# Reworking an Fv against a HigA2-like helix-turn-helix domain

Target, HigA2-like helix-turn-helix domain-containing protein from Bacteria: MKNKLTGSSFDDFLAEENLETEVAAKAAKRTFVHQLEKQIKRKKVKKNAFRKAFHSPTTTNRVFDDHVGVSLQTLSKAASIVDCDIAISLIPRVAKKV

Starting Fv, with each chain numbered sequentially from its first residue: VH: EVQLVESGGVLVKPGGSLKLSCAASGFTFSDYDMSWVRQTPEKRLEWVATIRGGGSNTYYTDDVKGRFTVSRDNARNNLFLQMSHLRSEDTGIYYCSRSDPSKGITFWGRGTTLTVSS VL: DIQMTQSPTSLSVSVGETVTITCRISENIDNDLAWYQQKEGKSPQLLVYAASKLADGVPSRFSGSGSGTQYSLKINSLQSEDFGNYYCQHDDFFTWTFGGGTKVEIK

Backbone model:
């Protein structure tokens, strides 16, 4: 039995942690974007409201892109345009083991 | 310099299938929403589909839902439109376009011509 | 669904004249409107966005105006390179609608 914590074994661990974090962040952003779009449809919000509120067209594009992260300040501003607030909760992880 | 080059337009019989491609260059492809807009023989412009930069959010005009699928490959800077159950009303020039969230469609490709005829 | 009525369908005008094209929309779109120009044999190009803002590189003889349900594109002192088709477009989050187009012919 040999146990060698090599650079490649440590690198594999870091890569898996990065992938899990990336998936979680993308899932959270996708949930926000879905809810934002639902409110836009329900309330008939127009693009001009976002154009007026965000001085950068790139920022507006990033808000609606579930691939790209934005600051909490930006998300809060977007929610305010649709007359919503953001609530954030930390949910304890379930112990995952086999 | 932004360039959008469409390809794949041909003559197809009704009921047929076809995939259009658009090669993009000169910008960070994944940062932008991409769209397909078609122009009928009568010169009307009709929006077909849009896909967000990340590739997960797609939107379609009603008459193509269930028949067309827009997709993108951000690693290779390609936009696609998979079409099936083609009708004569789908005939037109198909433009690949880059959308800007505050400015509309800021760049258009040269177009590729699809003819659906018996 | 948004209905857009663009008028006139065509215009025959001389170089130097002023042209106005109108787009009426079935509901208030709060200036989410763009104008495009398509010259013969070319792809469309953005002229105006947000109802009144000129796109980069567009000559100042072009201007957009309007609000609510009615918008206009004006071409002051039309030049020979301005002939072609013009389209209004509702620039929405989920769907886009184009006007039927206006053909501007020189002469």
């Amino acid at each position: 039995m040999k146990n060698k914590l090599t650079g490649s074994s440590f690198d594999d661990f870091l890569a898996e942690e990065n992938l899990e974090t990336e998936v979680a962040a993308k899932a959270a952003k996708r949930t926000f974007v879905h809810q934002l779009e639902k409110q836009i449809k329900r309330k008939k919000v127009k693009k001009n409201a976002f154009r007026k509120a965000f001085h950068s067209p790139t920022t507006t594009n990033r808000v609606f892109d579930d691939h790209v992260g934005v600051s909490l300040q930006t998300l809060s501003k977007a929610a305010s345009i649709v007359d919503c607030d953001i609530a954030i909760s930390l949910i304890p992880r379930v112990a995952k083991k086999v | 310099e932004v360039q959008l080059v469409e390809s794949g337009g041909v003559l197809v019989k009704p009921g047929g299938s076809l995939k259009l491609s658009c090669a993009a260059s000169g910008f960070t492809f994944s940062d932008y929403d991409m769209s397909w807009v078609r122009q009928t023989p009568e010169k009307r412009l009709e929006w077909v589909a849009t896909i967000r930069g990340g590739g997960s959010n797609t939107y379609y005009t009603d008459d193509v839902k269930g028949r067309f699928t827009v997709s993108r490959d951000n690693a290779r800077n390609n936009l696609f439109l998979q079409m099936s159950h083609l009708r004569s009303e789908d005939t037109g020039i198909y433009y690949c376009s880059r959308s800007d969230p505050s400015k509309g469609i800021t760049f258009w490709g040269r177009g590729t011509t699809l003819t659906v005829s018996s | 669904d948004i209905q857009m009525t663009q008028s006139p369908t065509s215009l025959s005008v001389s170089v130097g004249e002023t042209v106005t094209i109108t787009c009426r929309i079935s509901e208030n779109i709060d200036n989410d409107l763009a104008w495009y120009q398509q010259k013969e044999g070319k792809s469309p190009q953005l002229l105006v966005y947000a109802a009144s803002k000129l796109a980069d590189g567009v000559p100042s003889r072009f201007s957009g105006s309007g609000s609510g349900t009615q918008y206009s594109l004006k071409i002051n002192s039309l030049q020979s390179e301005d002939f072609g088709n013009y389209y209004c477009q509702h620039d929405d989050f989920f769907t886009w609608t184009f006007g039927g187009g206006t053909k501007v012919e020189i002469k």

Every structure and every verdict on binding below is computed, the verdicts coming from a model's score of the interface; nothing here has been measured.

## CDR-H2 and the edge of the light chain

The first candidate carries H:p.Arg52Leu in CDR-H2 and L:p.Asn28Trp in CDR-L1. It ranks level with the starting Fv, which stays the reference. H:Arg52 forms a salt bridge with target Glu37 and lies against target Phe64; H:Leu52 gives up the charge pairing but still covers Phe64 and touches target Asp65. L:Asn28 sits at the margin of target Lys46, and L:Trp28 finds no lasting contact. Leucine's greasy surface may make up for the lost charge, though the paired substitutions cannot be separated.

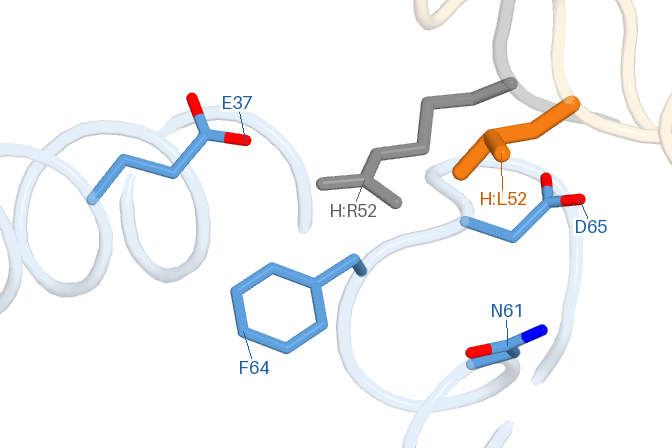
Close-up of H:p.Arg52Leu, old side chain gray and new one orange, with target Glu37, Asn61, Phe64 and Asp65 in blue. In every panel, a dashed line is a polar contact in that particular model; a bond that most other predictions lack is treated as absent in the text.

The second candidate has one substitution, H:p.Ser56His, also in CDR-H2. The calculation sees no real difference, and the reference is unchanged. H:Ser56 only grazes target Asp66, whereas H:His56 hydrogen-bonds to target His67 and rests against it. The larger polar ring reaches more of the target, yet the modelled interaction gets no stronger; the contacts do not say why.

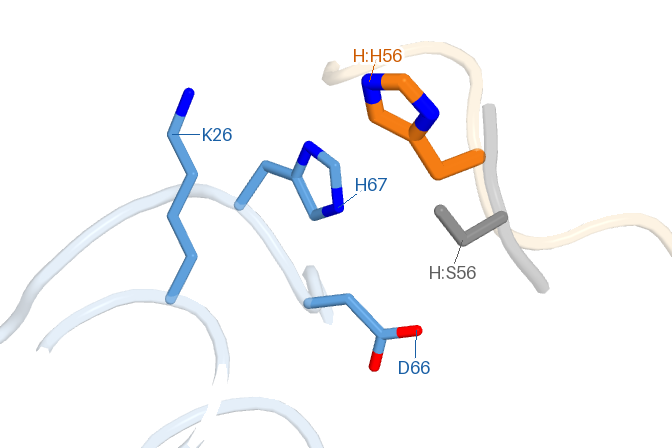
Close-up of H:p.Ser56His with target Lys26, Asp66 and His67.

Next come three substitutions together: H:p.Tyr32His in CDR-H1, H:p.Arg52Val in CDR-H2 and L:p.Ala50Asp in CDR-L2. This candidate is disfavored by the calculation and is set aside. Position H:32 has no steady partner before or after. H:Val52 loses both the Glu37 salt bridge and the Phe64 contact, keeping only a touch on Asp65. L:Asp50 trades packing against target Arg51 for a salt bridge with it, and H:Ser56 picks up contacts with Asp65 and Asp66. Short valine probably covers too little here, but the combination leaves the blame unassigned.

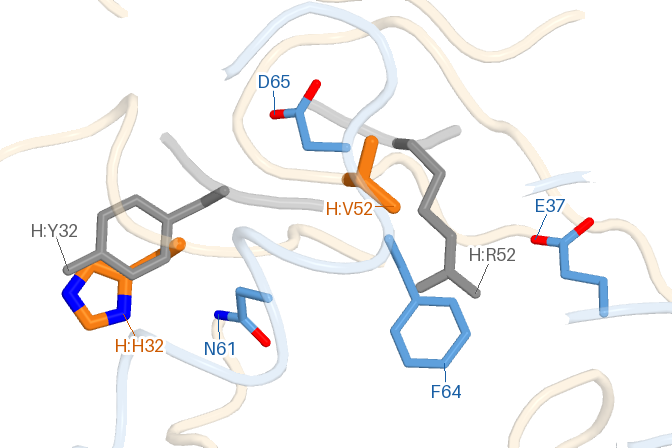
Close-up of H:p.Arg52Val and H:p.Tyr32His with target Glu37, Asn61, Phe64 and Asp65.

L:p.Ala50Asp returns in the following candidate, now with H:p.Asp31Ile in CDR-H1 and L:p.Asn28Gly in CDR-L1. The predicted binding is essentially unaltered, so the reference stands. H:31 touches nothing steadily with either residue. The backbone of L:Gly28 gains a hydrogen bond to Lys46, and L:Asp50 again pairs with Arg51. Opposite charges suit each other at L:50, but the added pairing brings no visible gain in this company.

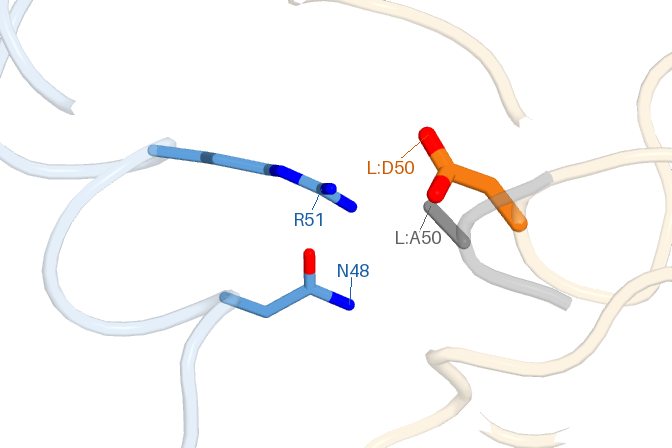
Close-up of L:p.Ala50Asp with target Asn48 and Arg51.

## CDR-L1 and CDR-L3 over the basic stretch

Two light-chain substitutions follow, L:p.Asp32Gly in CDR-L1 and L:p.Phe94Tyr in CDR-L3. The pair is predicted to bind more weakly, and neither is kept. In the reference, L:Asp32 forms a salt bridge with Arg51, hydrogen-bonds to the backbone of target Lys47 and Asn48, and lies against Lys46 and Lys47. L:Phe94 covers Glu37, Ile40 and Lys41. The model cannot place this candidate reliably, so its new contacts are unreadable. Glycine has no side chain to replace the acid, a likely part of the loss, though tyrosine's share is unknown.

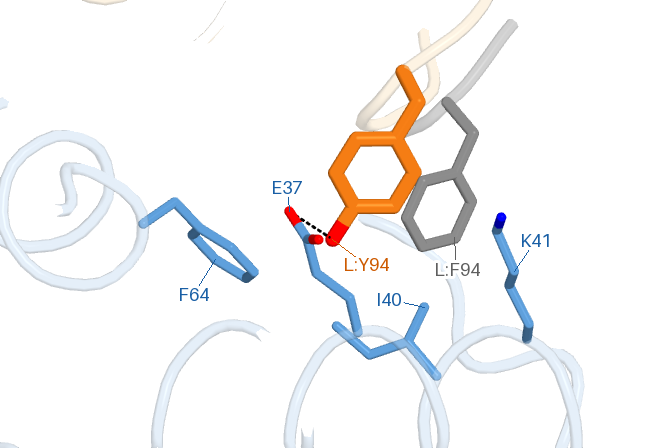
Close-up of L:p.Phe94Tyr with target Glu37, Ile40, Lys41 and Phe64.

L:p.Asp32Leu then tests the same CDR-L1 position alone. It ranks lower than the reference, which is retained. Here too the predicted placement is too uncertain to read new contacts, but what the aspartate supplied is clear: a negative charge and hydrogen bonding beside Lys46, Lys47 and Arg51. Leucine has bulk without either, which plausibly explains the drop.

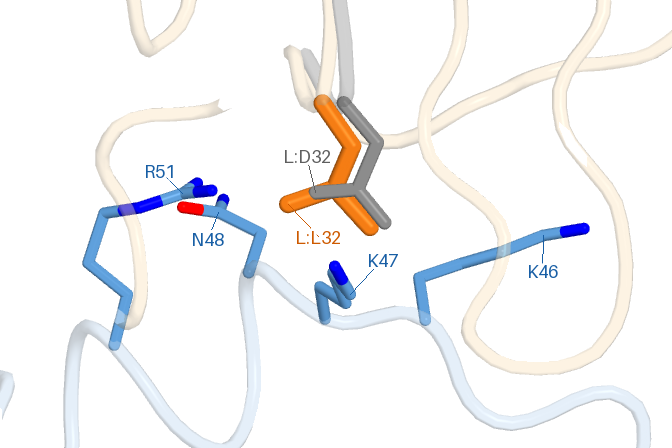
Close-up of L:p.Asp32Leu, laid onto the earlier design's pose, with target Lys46, Lys47, Asn48 and Arg51.

At the near end of CDR-L1, the next candidate makes the substitution L:p.Glu27Asn. By the score it is neither superior nor inferior in any meaningful way, and L:Glu27 remains. The glutamate's salt bridge with Lys46 disappears, and the neutral asparagine makes no steady contact. This charge pair therefore appears to contribute little to the prediction, unlike the acid at L:32.

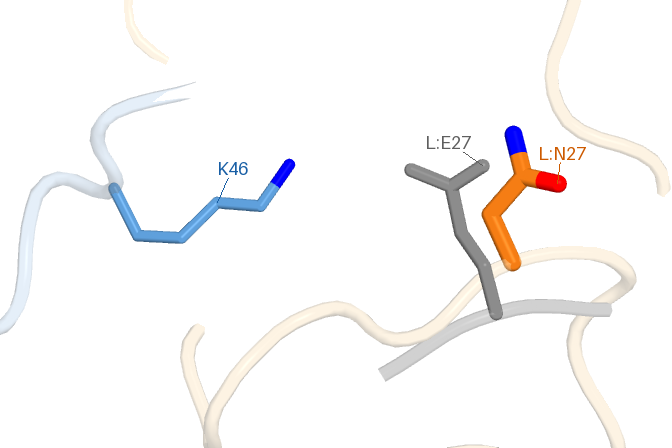
Close-up of L:p.Glu27Asn with target Lys46.

## From CDR-H2 across to CDR-L3

The next candidate combines H:p.Gly53Val and H:p.Asn57Arg in CDR-H2 with L:p.Phe93Gly in CDR-L3. It falls far below the reference and is dropped. H:Gly53 sits close to Asp65, and H:Asn57 brushes target Val33, Phe64 and Asp66. L:Phe93 has much more to lose: it presses against Ile40, Lys46, Lys47, target Phe50 and Phe64. No dependable pose emerges for the candidate. Removing that aromatic ring from a partly greasy pocket is a reasonable suspect, but the three substitutions are not tested apart.

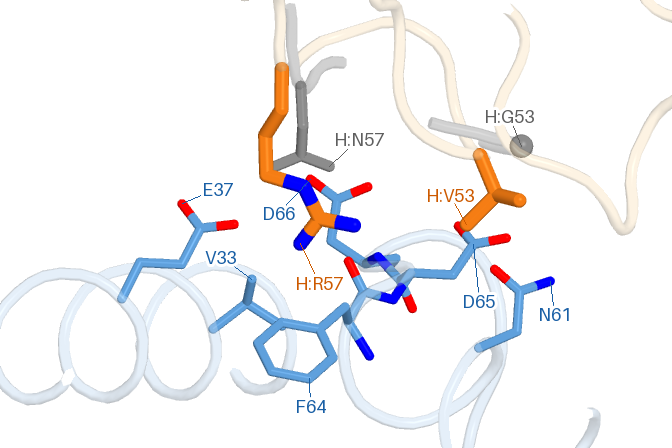
Close-up of H:p.Asn57Arg and H:p.Gly53Val, laid onto the earlier design's pose, with target Val33, Glu37, Asn61, Phe64, Asp65 and Asp66.

H:p.Arg52Ile revisits the CDR-H2 arginine, this time alone. The modelled interaction gets much weaker, and H:Arg52 stays. The salt bridge with Glu37 and the contact with Phe64 are what the reference has at stake; the candidate's own placement is not trustworthy. Lost charge alone is a poor explanation, since leucine holds level here in a pair. Isoleucine, like valine, branches right beside the backbone, and that shape may fit badly.

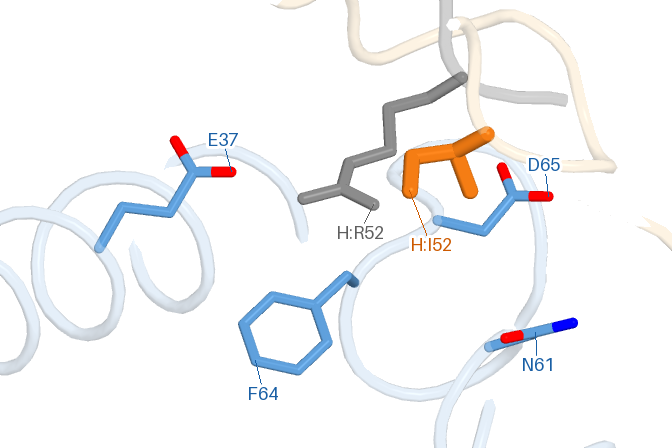
Close-up of H:p.Arg52Ile with target Glu37, Asn61, Phe64 and Asp65.

The substitution H:p.Tyr59Phe, further along CDR-H2, removes only a hydroxyl. The calculation rates it about equal to the reference, which does not change. H:Tyr59 hydrogen-bonds to Glu37 and lies against it; H:Phe59 keeps no steady contact. Phenylalanine cannot make that side-chain hydrogen bond, so the bond seems to matter little to the prediction.

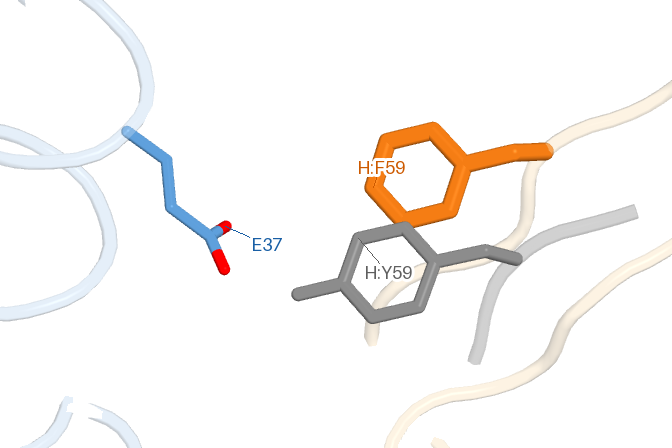
Close-up of H:p.Tyr59Phe with target Glu37.

In CDR-L3, the next candidate has L:p.Phe94Leu. Its rank is practically the same, and L:Phe94 is kept. Leucine still covers Glu37 and Lys41 but loses Ile40, while L:Glu27 gains a salt bridge with target Lys44. An aromatic ring is apparently not essential at L:94, where another greasy side chain preserves most of the contact.

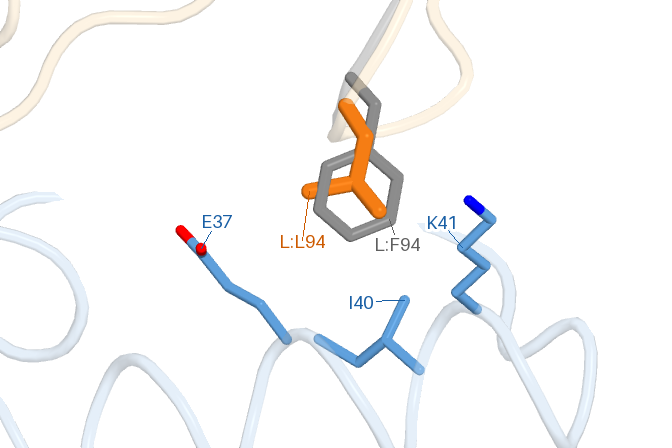
Close-up of L:p.Phe94Leu with target Glu37, Ile40 and Lys41.

L:p.Asp91Glu, also in CDR-L3, keeps the negative charge and lengthens the side chain. It is favored by the calculation and becomes the new reference. L:Asp91 pairs with both Lys47 and Arg51 and packs against Lys47; L:Glu91 is modelled with only the Lys47 salt bridge. Elsewhere, H:Ser56 gains a hydrogen bond to His67. The charge still suits this basic site, but the contacts at L:91 do not account for the improvement.

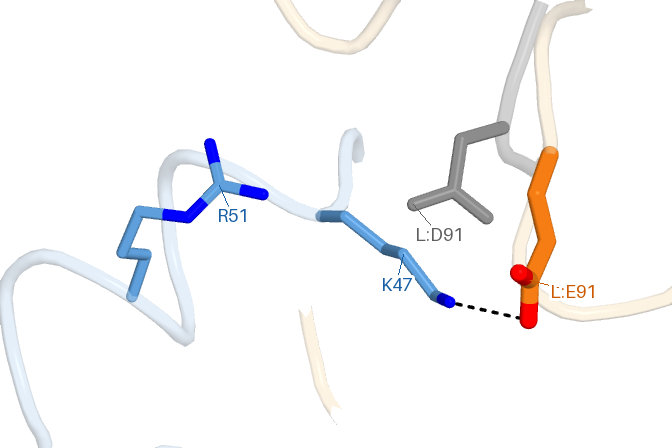
Close-up of L:p.Asp91Glu with target Lys47 and Arg51.

## The CDR-H2 glycines and their surroundings

With L:Glu91 in place, the next candidate adds H:p.Gly54Asn. It ranks far lower, so the reference keeps its glycine. The backbone of H:Gly54 hydrogen-bonds to Asp65; H:Asn54 instead lies against target Arg30 as the whole pose shifts. H:Arg52 gains salt bridges with Glu37 and Asp66 but leaves Phe64 and Asp65, and H:Ser56 loses His67. Asparagine's added bulk may disturb the fit, and the new charge pairs evidently do not compensate.

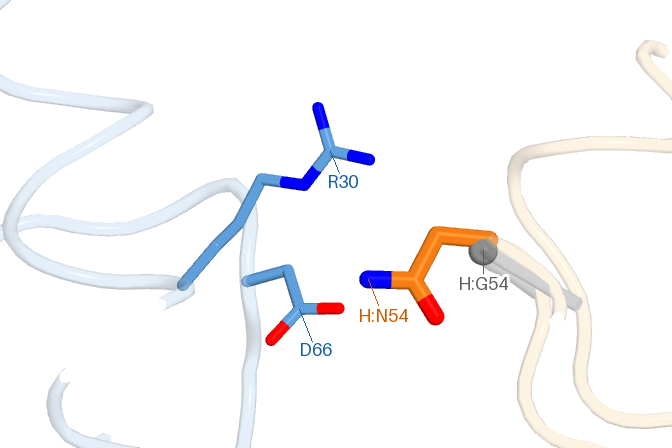
Close-up of H:p.Gly54Asn, the old binder laid onto the new pose, with target Arg30 and Asp66.

Three substitutions arrive together next: H:p.Gly53Ser in CDR-H2, H:p.Thr106Ser in CDR-H3 and L:p.Trp96Phe in CDR-L3. This candidate is superior by the score, and all three are carried forward. H:Ser53 stays at the fringe of Asp65, while H:106 and L:96 make no steady target contact before or after. The changes appear around them: H:Arg52 now hydrogen-bonds to the backbone of target Asn61, and H:Ser56 hydrogen-bonds to Asp65 and rests on His67. In exchange, H:Arg52 leaves Phe64 and Asp65, and the H:Gly54 backbone bond is lost. A small rearrangement may be responsible, but no single substitution can claim the gain.

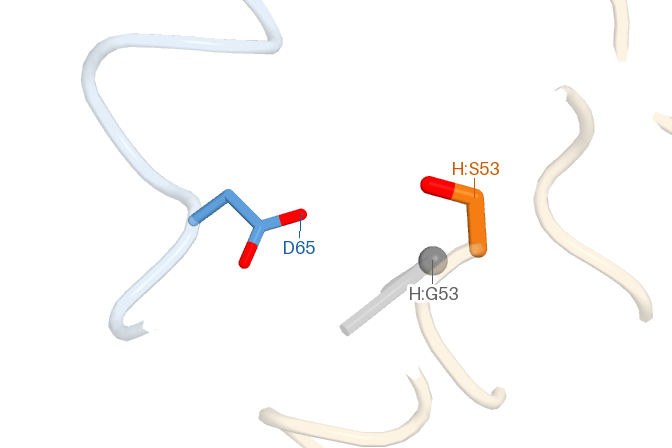
Close-up of H:p.Gly53Ser with target Asp65.

## The light-chain acids and the heavy-chain core

The following candidate pairs L:p.Asp30Leu in CDR-L1 with L:p.Glu91Asp in CDR-L3, the latter restoring the original residue. It is inferior by the score, and both acids of the reference stay. L:Asp30 has a salt bridge with target Lys52, packs on Asn48 and bonds to it through its backbone. L:Leu30 keeps the packing, but its backbone bonds to Arg51 instead. L:Asp91 retains Lys47 and loses Arg51. The pose shifts too, costing H:Arg52 and H:Ser56 their newer contacts. Less negative charge at L:30 and a shorter acid at L:91 could both contribute.

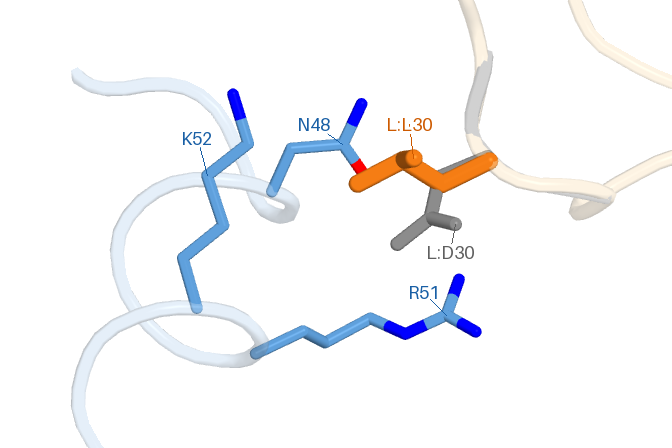
Close-up of L:p.Asp30Leu, the old binder laid onto the new pose, with target Asn48, Arg51 and Lys52.

H:p.Asp33Asn, in CDR-H1, is a nearly size-neutral substitution that removes a charge. It is predicted to bind far more weakly, and H:Asp33 remains. The aspartate only skirts Asn61, and the asparagine touches nothing steadily. The pose moves, however: H:Arg52 loses the Asn61 backbone, H:Ser56 loses Asp65 and His67, and H:Tyr59 gains Glu37. The charge seems to matter, but the direct contacts do not show how.

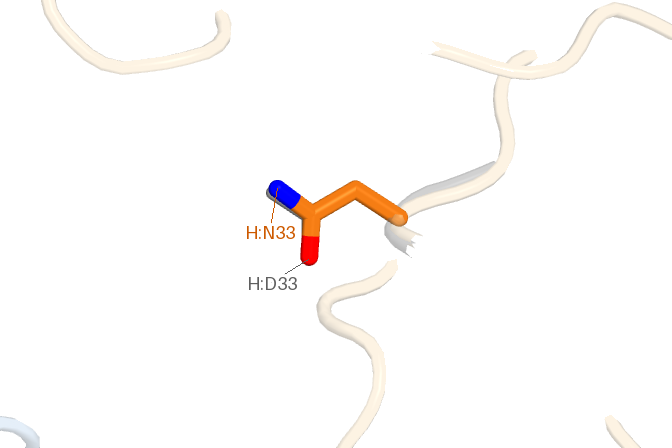
Close-up of H:p.Asp33Asn, the old binder laid onto the new pose, with no target residue close enough to be drawn.

Two basic residues come next, H:p.Tyr59Arg in CDR-H2 and H:p.Pro101Lys in CDR-H3. The calculation strongly disfavors them, and neither is adopted. H:Tyr59 lies near Glu37 and Phe64, while H:Pro101 rests on target Pro57 and Thr58. In a different overall pose, H:Arg59 ends up against Lys41, and H:Lys101 hydrogen-bonds to the backbone of Phe64 and touches Asp65. Placing arginine beside a like-charged lysine is unpromising, though the two substitutions cannot be judged separately.

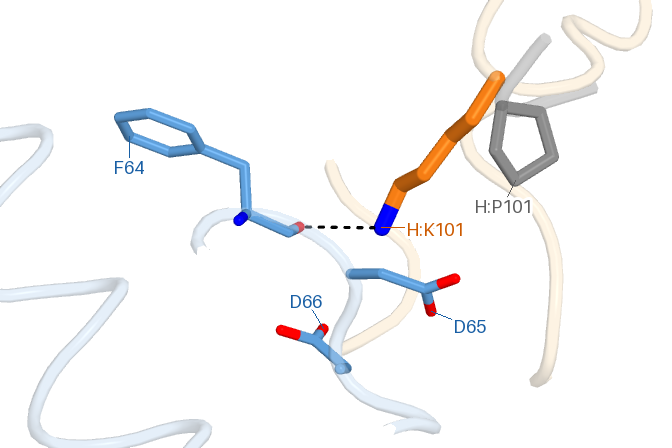
Close-up of H:p.Pro101Lys, the old binder laid onto the new pose, with target Phe64, Asp65 and Asp66.

The candidate after that joins H:p.Gly54Ser in CDR-H2 to H:p.Ser99Leu in CDR-H3. It ranks higher, and both substitutions enter the reference. H:Ser54 comes just within reach of Asp65 and His67, where H:Gly54 has no steady contact; H:99 has none with either residue. L:Phe94 gives up its packing on Lys47. Serine's small polar side chain may be easier to accommodate than asparagine's, but these contacts do not explain the gain or divide it between the pair.

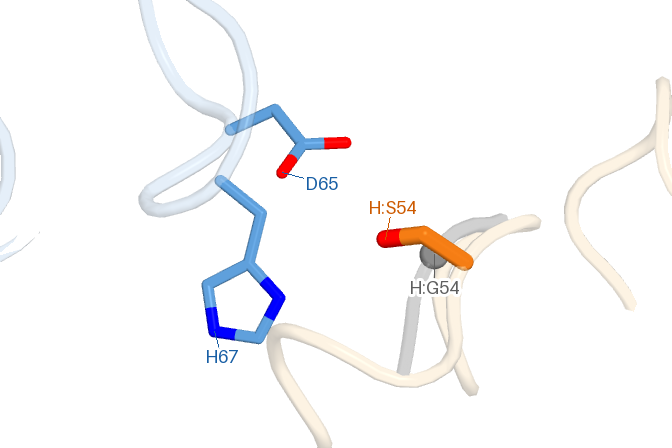
Close-up of H:p.Gly54Ser with target Asp65 and His67.

## The assembled interface

That candidate is the overall best, ranking far above the starting Fv with a confidently predicted interface. It combines L:p.Asp91Glu, H:p.Gly53Ser, H:p.Thr106Ser, L:p.Trp96Phe, H:p.Gly54Ser and H:p.Ser99Leu.

Final Fv: VH: EVQLVESGGVLVKPGGSLKLSCAASGFTFSDYDMSWVRQTPEKRLEWVATIRSSGSNTYYTDDVKGRFTVSRDNARNNLFLQMSHLRSEDTGIYYCSRLDPSKGISFWGRGTTLTVSS VL: DIQMTQSPTSLSVSVGETVTITCRISENIDNDLAWYQQKEGKSPQLLVYAASKLADGVPSRFSGSGSGTQYSLKINSLQSEDFGNYYCQHEDFFTFTFGGGTKVEIK

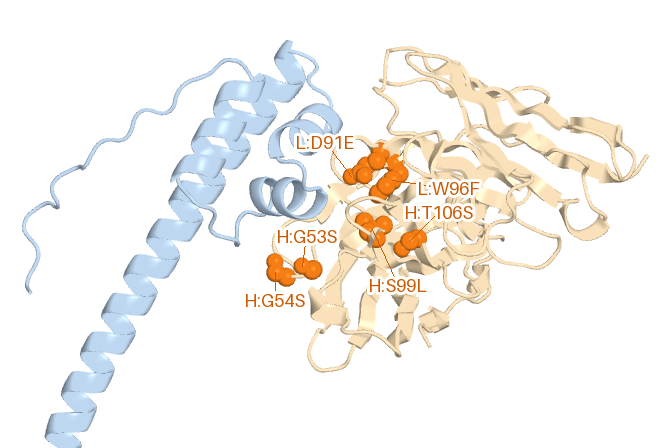
The whole final complex, target pale blue and binder pale orange, with the side chains that differ from the start as orange spheres.

## What this target wants from a binder

The predictions favor a light chain that brings acids to the basic stretch from Lys46 to Lys52. L:Asp32 is the best supported, because leucine alone lowers the rank. Glutamate is preferred at L:91, and L:Asp30 is worth keeping, although its one replacement came with a second substitution. An acid at L:27 looks optional, and one at L:50 shows no clear benefit. Between these charges, L:Phe93 fills the greasy part of the site; its removal is untested alone but risky. L:94 accepts phenylalanine or leucine.

On the heavy chain, the predictions favor arginine at H:52, which in the final model hydrogen-bonds to the backbone of Asn61 and Phe64. Isoleucine is the clearest choice to avoid there, valine is doubtful, and leucine is tolerated in one pair. H:Asp33 deserves protection despite its slight contact. Small residues suit H:53 and H:54: serine appears at both in winning combinations, while asparagine at H:54 fares very badly. H:Ser56 and H:Asn57 supply polar contacts to Asp65, Asp66 and His67, and H:Pro101 and H:Ser102 cover Pro57. Extra positive charge at H:59 and H:101 together is best avoided. Finally, a new salt bridge is not by itself a reason to expect a better rank: several appear here without one.